# Archaemetzincin minibinder: what each swap did at the interface

The target, archaemetzincin from Methanomicrobiales (possibly one domain of it): MSIILIPIGKVNPADITMLEEPLEAVFSRAVVTGKRIALPAAARNAARNQYDAEVMLEFLSLSGETAGYDRVLGVTDVDLYLPGMNFVFGLAGRRNAVISLHRLRQSFYGLPEDTEVFRRRAVVEAVHELGHTFGLSHCEDPRCVMHFSNTIAETDRKGPAFWTVCHPRVKTGEAGRR

The starting minibinder, 65 residues: VEEEVERKQGVDLDGWRWLVFSFEDDDGDVFSFSVGNFNKDFTDEEIEEYMEAFMRFVERELRRR

Archaemetzincins belong to a family of zinc-dependent metalloproteases. The binder sat against a mixed surface. One part was the target's edge strand, Phe89 to Gly93, and another was an oily patch around Leu82, Met85 and Leu91. Around these lay acidic residues (Glu54, Glu58, Glu125, Glu129), basic ones (Arg94, Arg120, Arg121) and the histidines His128, His132 and His138.

In the starting design, strand 3 of the binder paired with that edge strand through the backbones of Ser32 and Ser34. Its Phe31 and Phe33 faced the target, while helix 1 added Ala53, Phe57, Arg60 and Arg64. Everything below, structures and outcomes alike, was computed by a structure prediction model, and no experiment has tested it.

Each candidate was compared with the working design, meaning the best one so far.

## Phenylalanine 31 to glutamate

With phenylalanine 31 to glutamate installed, the candidate was predicted to be an inferior binder, so the working design stayed as it was. Phe31, on strand 3, had rested against the target's Gly93 and Arg94. The model found no settled position for Glu31. A likely reason is the loss of the aromatic surface, which a negative charge near Arg94 apparently didn't make up for.

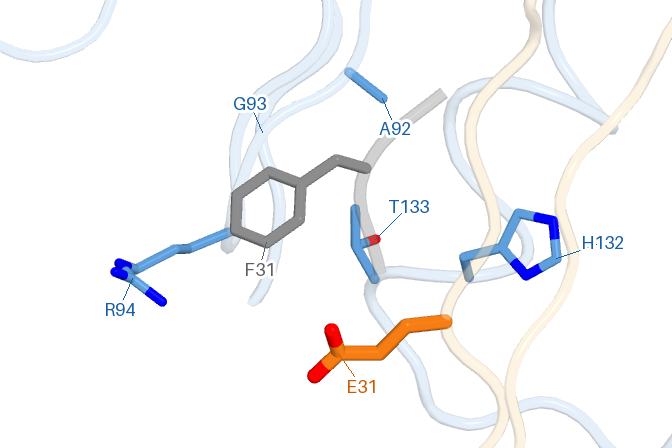
Phenylalanine 31 to glutamate, laid onto the earlier pose, with the old side chain gray, the new one orange and the target's Gly93, Arg94 and His132 among the residues in blue. In every panel, a dashed line is a polar contact in that particular model; the discussion ignores those that don't recur across predictions.

## Glutamine 9 to arginine

The candidate bearing glutamine 9 to arginine was predicted to engage the target more tightly than the working design did, and the swap was kept. Gln9, on strand 1, had only grazed the target's Thr155 and Asp156, and Arg9 made no lasting contact either. The whole pose moved, though. Binder Trp18 reached the target's Phe162 and Val30 gained a backbone hydrogen bond with Arg94, while Asp14 and Asp25 lost salt bridges to Arg121 and Arg94. The contacts don't show how Arg9 itself helped.

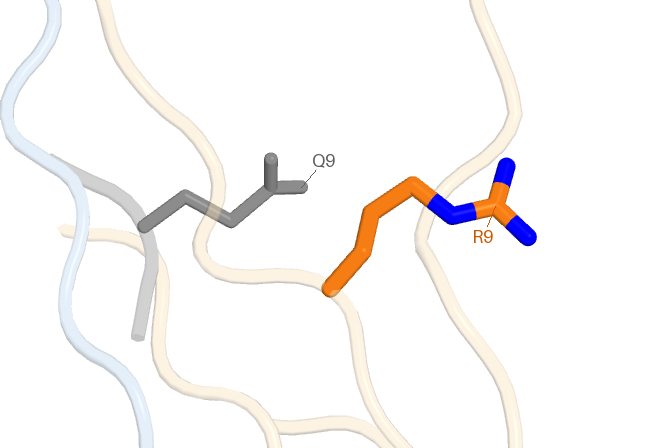
Glutamine 9 to arginine, with the old binder laid onto the new pose and no target residue close enough to be drawn.

## Lysine 8 to phenylalanine

Per the model, binding after lysine 8 to phenylalanine moved neither up nor down to speak of, and the swap was not adopted. Lys8, on strand 1, had no steady partner in the working design, whereas Phe8 lay against the target's Phe148. Asp14 also picked up a salt bridge with Arg120, but Arg64 lost its packing against Glu54. Those gains and losses may have roughly cancelled.

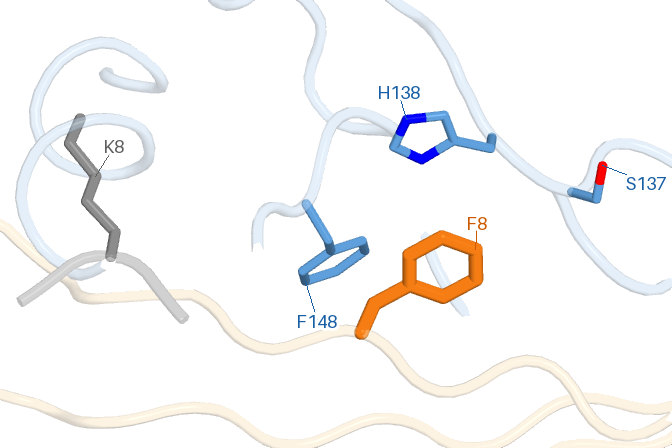
Lysine 8 to phenylalanine, with the old binder laid onto the new pose and the target's Ser137, His138 and Phe148 drawn.

## Valine 5 to asparagine, phenylalanine 31 to alanine, alanine 53 to leucine

Let's talk about valine 5 to asparagine, phenylalanine 31 to alanine and alanine 53 to leucine, made together: they were predicted to hurt binding badly, and none was kept. Val5, on strand 1, had no steady contact. Phe31 covered the target's Gly93 and Arg94, and Ala53, on helix 1, nestled against Gly84 and Met85. None of the three new side chains was placed reliably. Losing the ring at 31 may have contributed, since glutamate there also did poorly, but this trial can't divide the blame.

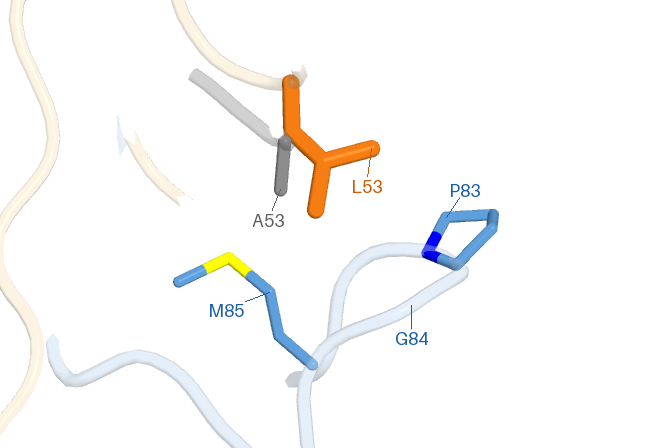
Alanine 53 to leucine, one of the three swaps, beside the target's Pro83, Gly84 and Met85.

## Phenylalanine 57 to leucine

Under phenylalanine 57 to leucine, the interface was predicted to become far weaker, so Phe57 stayed. This helix 1 residue had filled a space between the target's Glu54, Leu82 and Leu91. Leucine is oily too, but smaller and without a ring, and probably covered that patch less well. The model gave it no dependable placement.

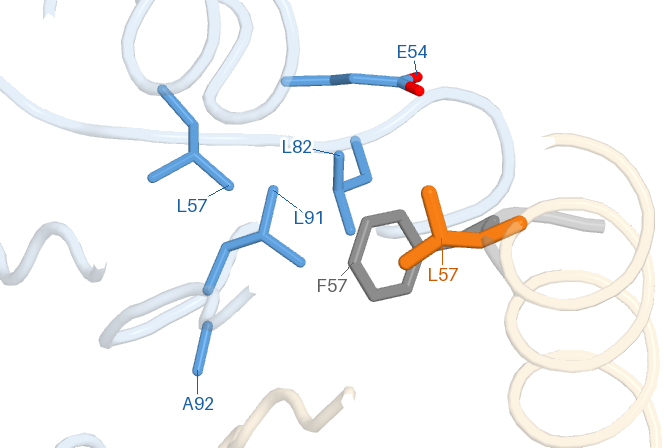
Phenylalanine 57 to leucine, with the target's Glu54, Leu57, Leu82 and Leu91 among the residues drawn.

## Serine 34 to alanine

Here serine 34 to alanine lowered predicted binding by a large margin, and serine was retained. Ser34, on strand 3, paired backbone to backbone with the target's Phe89 and Gly90. Its side chain also hydrogen-bonded to Glu125, Glu129 and the backbone of Gly90. Alanine has no hydroxyl, so it couldn't make those side-chain bonds, which is the likeliest reason for the drop.

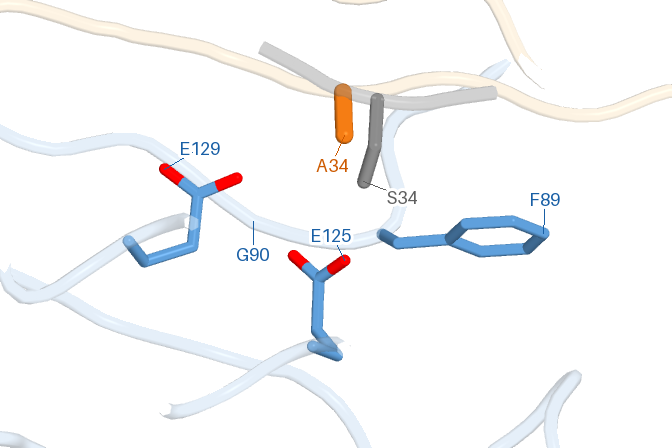
Serine 34 to alanine, with the target's Phe89, Gly90, Glu125 and Glu129 drawn.

## Glutamate 59 to lysine

With glutamate 59 to lysine installed, the candidate was predicted to be an inferior binder, and the swap was dropped. Glu59, on helix 1, had no steady contact with the target, and Lys59 wasn't placed with any certainty. The swap reversed a charge, but the contacts don't explain why that mattered.

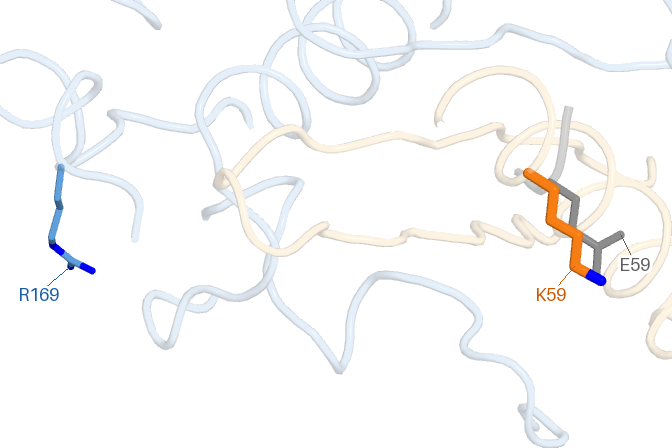
Glutamate 59 to lysine, with the target's Arg169 drawn.

## Leucine 19 to methionine, phenylalanine 33 to tyrosine

The candidate bearing leucine 19 to methionine and phenylalanine 33 to tyrosine was predicted to engage the target less tightly than the working design did, so neither went forward. Leu19, on strand 2, had touched the target's Trp163. Phe33, on strand 3, sat among Leu82, Met85 and Leu91. Tyrosine's hydroxyl may have been unwelcome in such oily surroundings, though the two swaps were never separated.

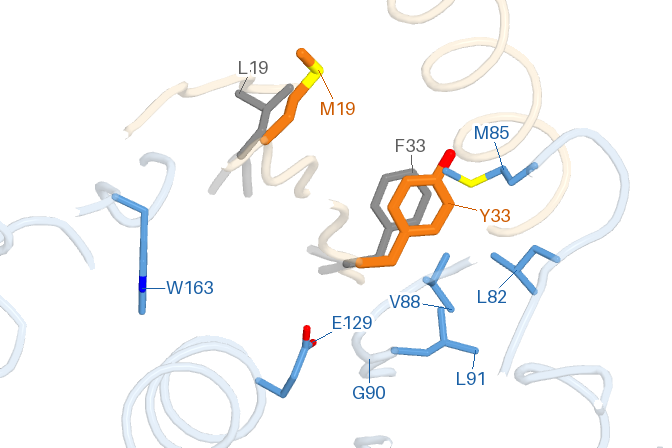
Phenylalanine 33 to tyrosine and leucine 19 to methionine, with the target's Leu82, Met85, Leu91 and Trp163 among the residues drawn.

## Leucine 13 to tyrosine, leucine 19 to tyrosine, serine 34 to aspartate

Per the model, binding after leucine 13 to tyrosine, leucine 19 to tyrosine and serine 34 to aspartate moved sharply downward, and all three were rejected. Leu13, in a loop, had only brushed the target's Lys158, while Leu19 met Trp163. At 34, an acidic side chain replaced one that hydrogen-bonded to Glu125 and Glu129. Repulsion between like charges is a plausible contributor, but the tyrosines can't be ruled out.

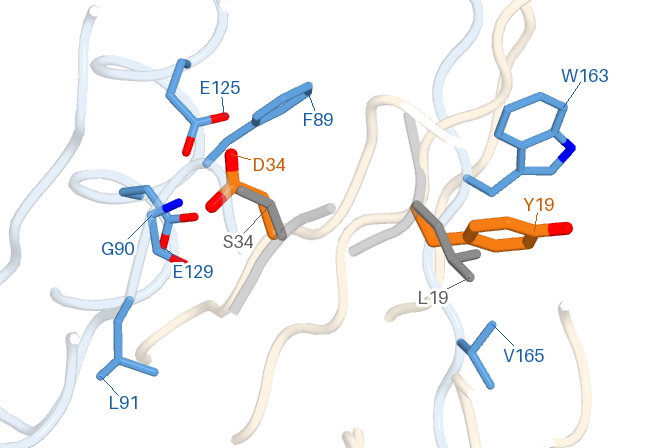
Serine 34 to aspartate and leucine 19 to tyrosine, laid onto the earlier pose, with the target's Glu125, Glu129 and Trp163 among the residues drawn.

## Valine 20 to serine

Let's talk about valine 20 to serine: it was predicted to help binding to the target, and it joined the working design. Val20, on strand 2, had leaned on the target's His132 and paired through its backbone with Trp163 and Val165. Ser20 instead hydrogen-bonded to His128. The pose shifted, costing Phe33 its contacts with Leu82 and Leu91 while bringing Phe57 onto the target's Leu57. A small polar side chain probably suited this histidine-lined spot better.

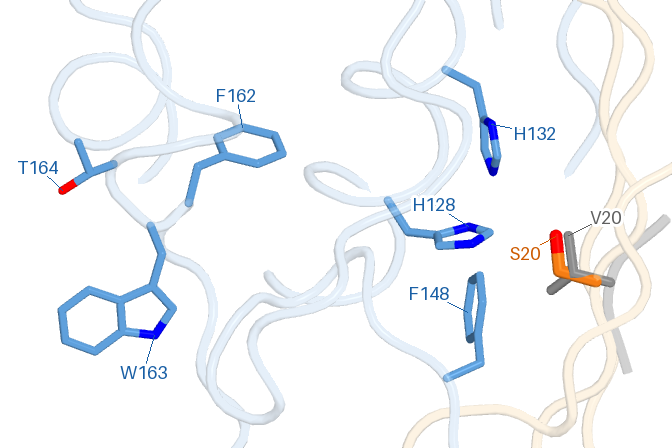
Valine 20 to serine, with the target's His128, His132 and Trp163 among the residues drawn.

## Leucine 13 to arginine, serine 34 to threonine

Under leucine 13 to arginine and serine 34 to threonine, the interface was predicted to become far weaker, and both were discarded. Leu13 had no steady contact, while Ser34 held its usual bonds to Phe89, Gly90, Glu125 and Glu129. Threonine keeps the hydroxyl, so the size of the fall isn't easily explained, and neither new side chain was placed confidently.

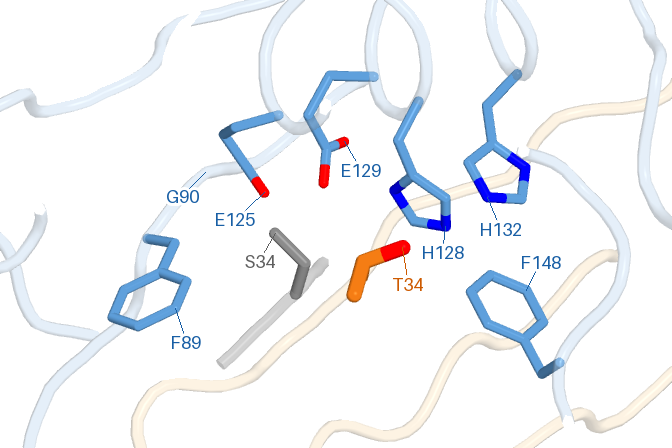
Serine 34 to threonine, laid onto the earlier pose, with the target's Phe89, Gly90, Glu125 and Glu129 among the residues drawn.

## Serine 20 to threonine

Here serine 20 to threonine lowered predicted binding, so Ser20 remained. Thr20 kept the hydrogen bond to the target's His128 and added packing against His128 and His132. Phe33 regained Leu82 and Leu91, but Phe57 lost the target's Leu57. Extra bulk at 20 may have been the problem, as valine had also ranked below serine.

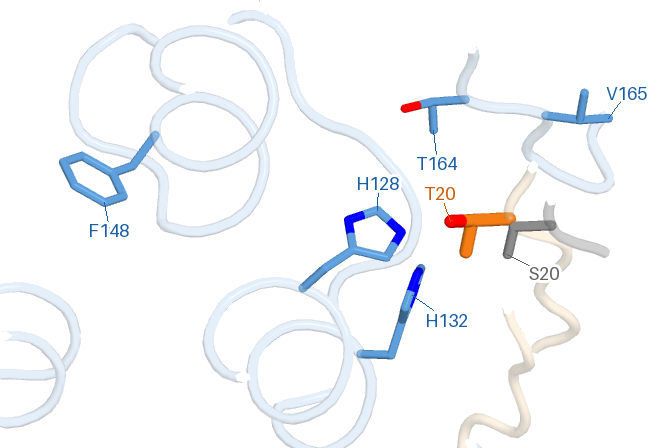
Serine 20 to threonine, with the target's His128 and His132 among the residues drawn.

## Leucine 13 to arginine, phenylalanine 33 to leucine

With leucine 13 to arginine and phenylalanine 33 to leucine installed, the candidate was predicted to be a superior binder, and both were carried forward. Arg13 formed a salt bridge with the target's Asp156, where Leu13 had no steady contact. Phe33 had been left with Met85 alone, whereas Leu33 touched Met85, Val88 and Leu91. Either gain could have helped, and the pair wasn't split.

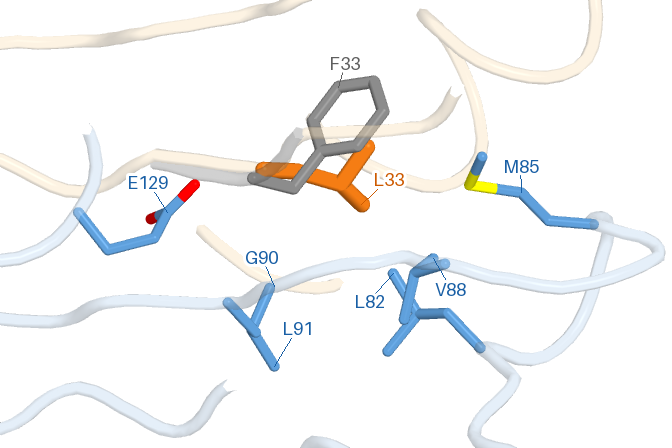
Phenylalanine 33 to leucine, with the target's Leu82, Met85, Val88 and Leu91 among the residues drawn.

## Lysine 8 to phenylalanine, glutamate 49 to arginine, tyrosine 50 to aspartate

The candidate bearing lysine 8 to phenylalanine, glutamate 49 to arginine and tyrosine 50 to aspartate was predicted to engage the target more tightly than the working design did, and all three were kept. Phe8 now lay against the target's His138, where Lys8 had made only slight contact with Glu140. On helix 1, Arg49 stayed at the fringe near Gly84 and Asn86, and Asp50 still met Met85, as Tyr50 had. The aromatic contact at 8 may have contributed, though that swap alone had made no difference in an earlier working design.

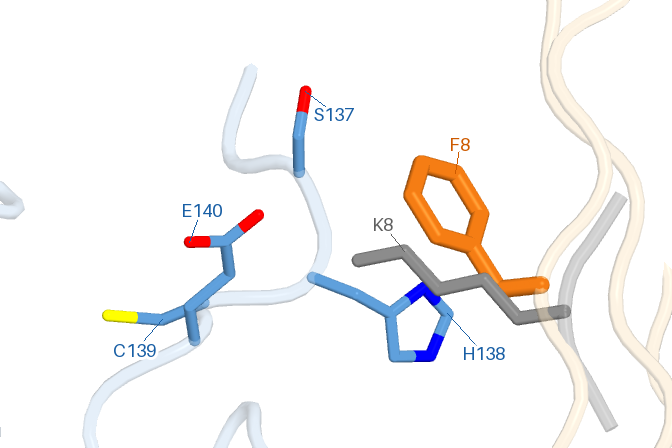
Lysine 8 to phenylalanine, with the target's Ser137, His138, Cys139 and Glu140 drawn.

## Serine 34 to threonine

Per the model, binding after serine 34 to threonine, now on its own, stayed about level, and serine was kept. Thr34 preserved the backbone pairing with the target's Phe89 and Gly90 and a hydrogen bond to Glu129, and it packed against Glu125. Retaining the hydroxyl probably explains why it fared better than alanine had.

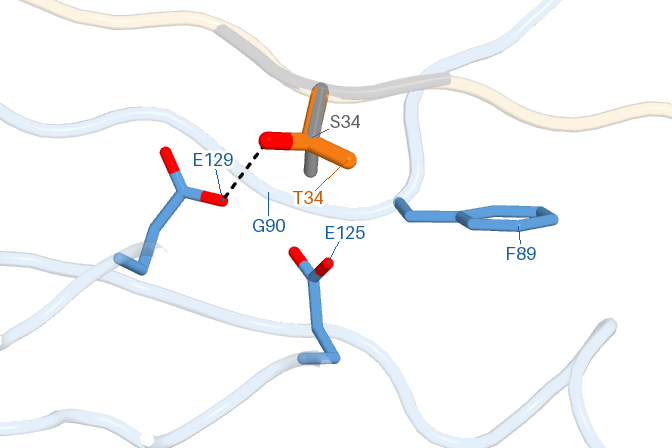
Serine 34 to threonine, with the target's Phe89, Gly90, Glu125 and Glu129 drawn.

## Arginine 64 to lysine

Let's talk about arginine 64 to lysine: it wasn't predicted to change binding noticeably, and arginine stayed. Arg64, on helix 1, formed a salt bridge with the target's Glu54, and Lys64 formed one with Glu58 instead. The positive charge, kept in both, was probably what counted.

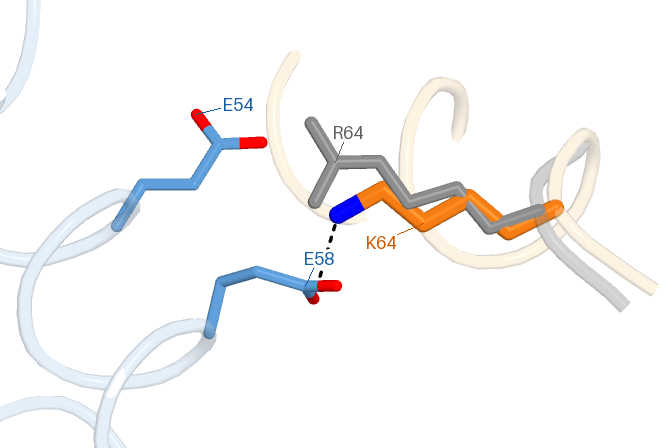
Arginine 64 to lysine, with the target's Glu54 and Glu58 drawn.

## Where the working design ended up

The best design overall combined arginine 9, serine 20, arginine 13, leucine 33, phenylalanine 8, arginine 49 and aspartate 50, and was predicted to bind far better than the start: VEEEVERFRGVDRDGWRWLSFSFEDDDGDVFSLSVGNFNKDFTDEEIERDMEAFMRFVERELRRR

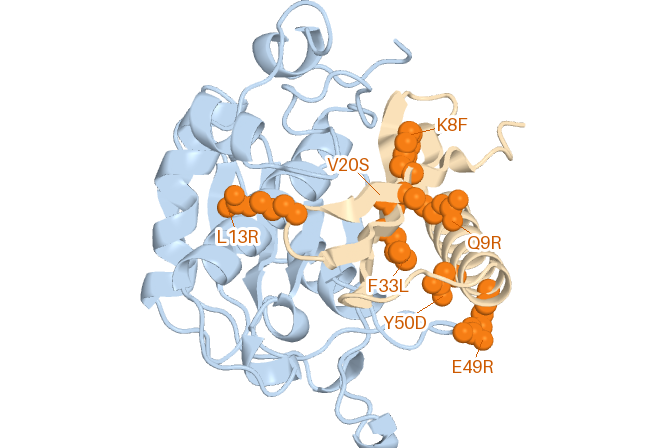
The whole final complex, with the target pale blue, the binder pale orange and the side chains that differ from the start shown as orange spheres.

## What this target wants from a binder

The predictions favor a strand laid along the target's Phe89 to Gly93, with the binder's Ser32 and Ser34 pairing through their backbones. Position 34 also wants a small side chain with a hydroxyl. Alanine failed badly alone, and aspartate failed in company, beside two target glutamates. Threonine held level alone but not in its earlier pairing with arginine 13.

Position 31 favors an aromatic side chain over the target's Gly93 and Arg94. Glutamate was worse alone, and alanine was part of a poor trio. Position 57 favors phenylalanine against Leu57, Leu82 and Leu91, as leucine was not enough. Position 33 wants an oily side chain without a hydroxyl. Leucine looked good there and tyrosine poor, though each was tested alongside another swap.

Near the target's His128 and His132, position 20 favors serine over the bulkier valine and threonine. At position 8, phenylalanine was at least tolerated.

Charge should oppose charge. A positive residue at 64 suits Glu54 and Glu58, and in the final model Arg60 also met Glu54, while Asp29 and Glu61 met Arg94 and Asp14 met Arg120. Those last four were never varied, so their value is inferred from contacts alone. Lysine at 59 is best avoided, even though the contacts don't say why.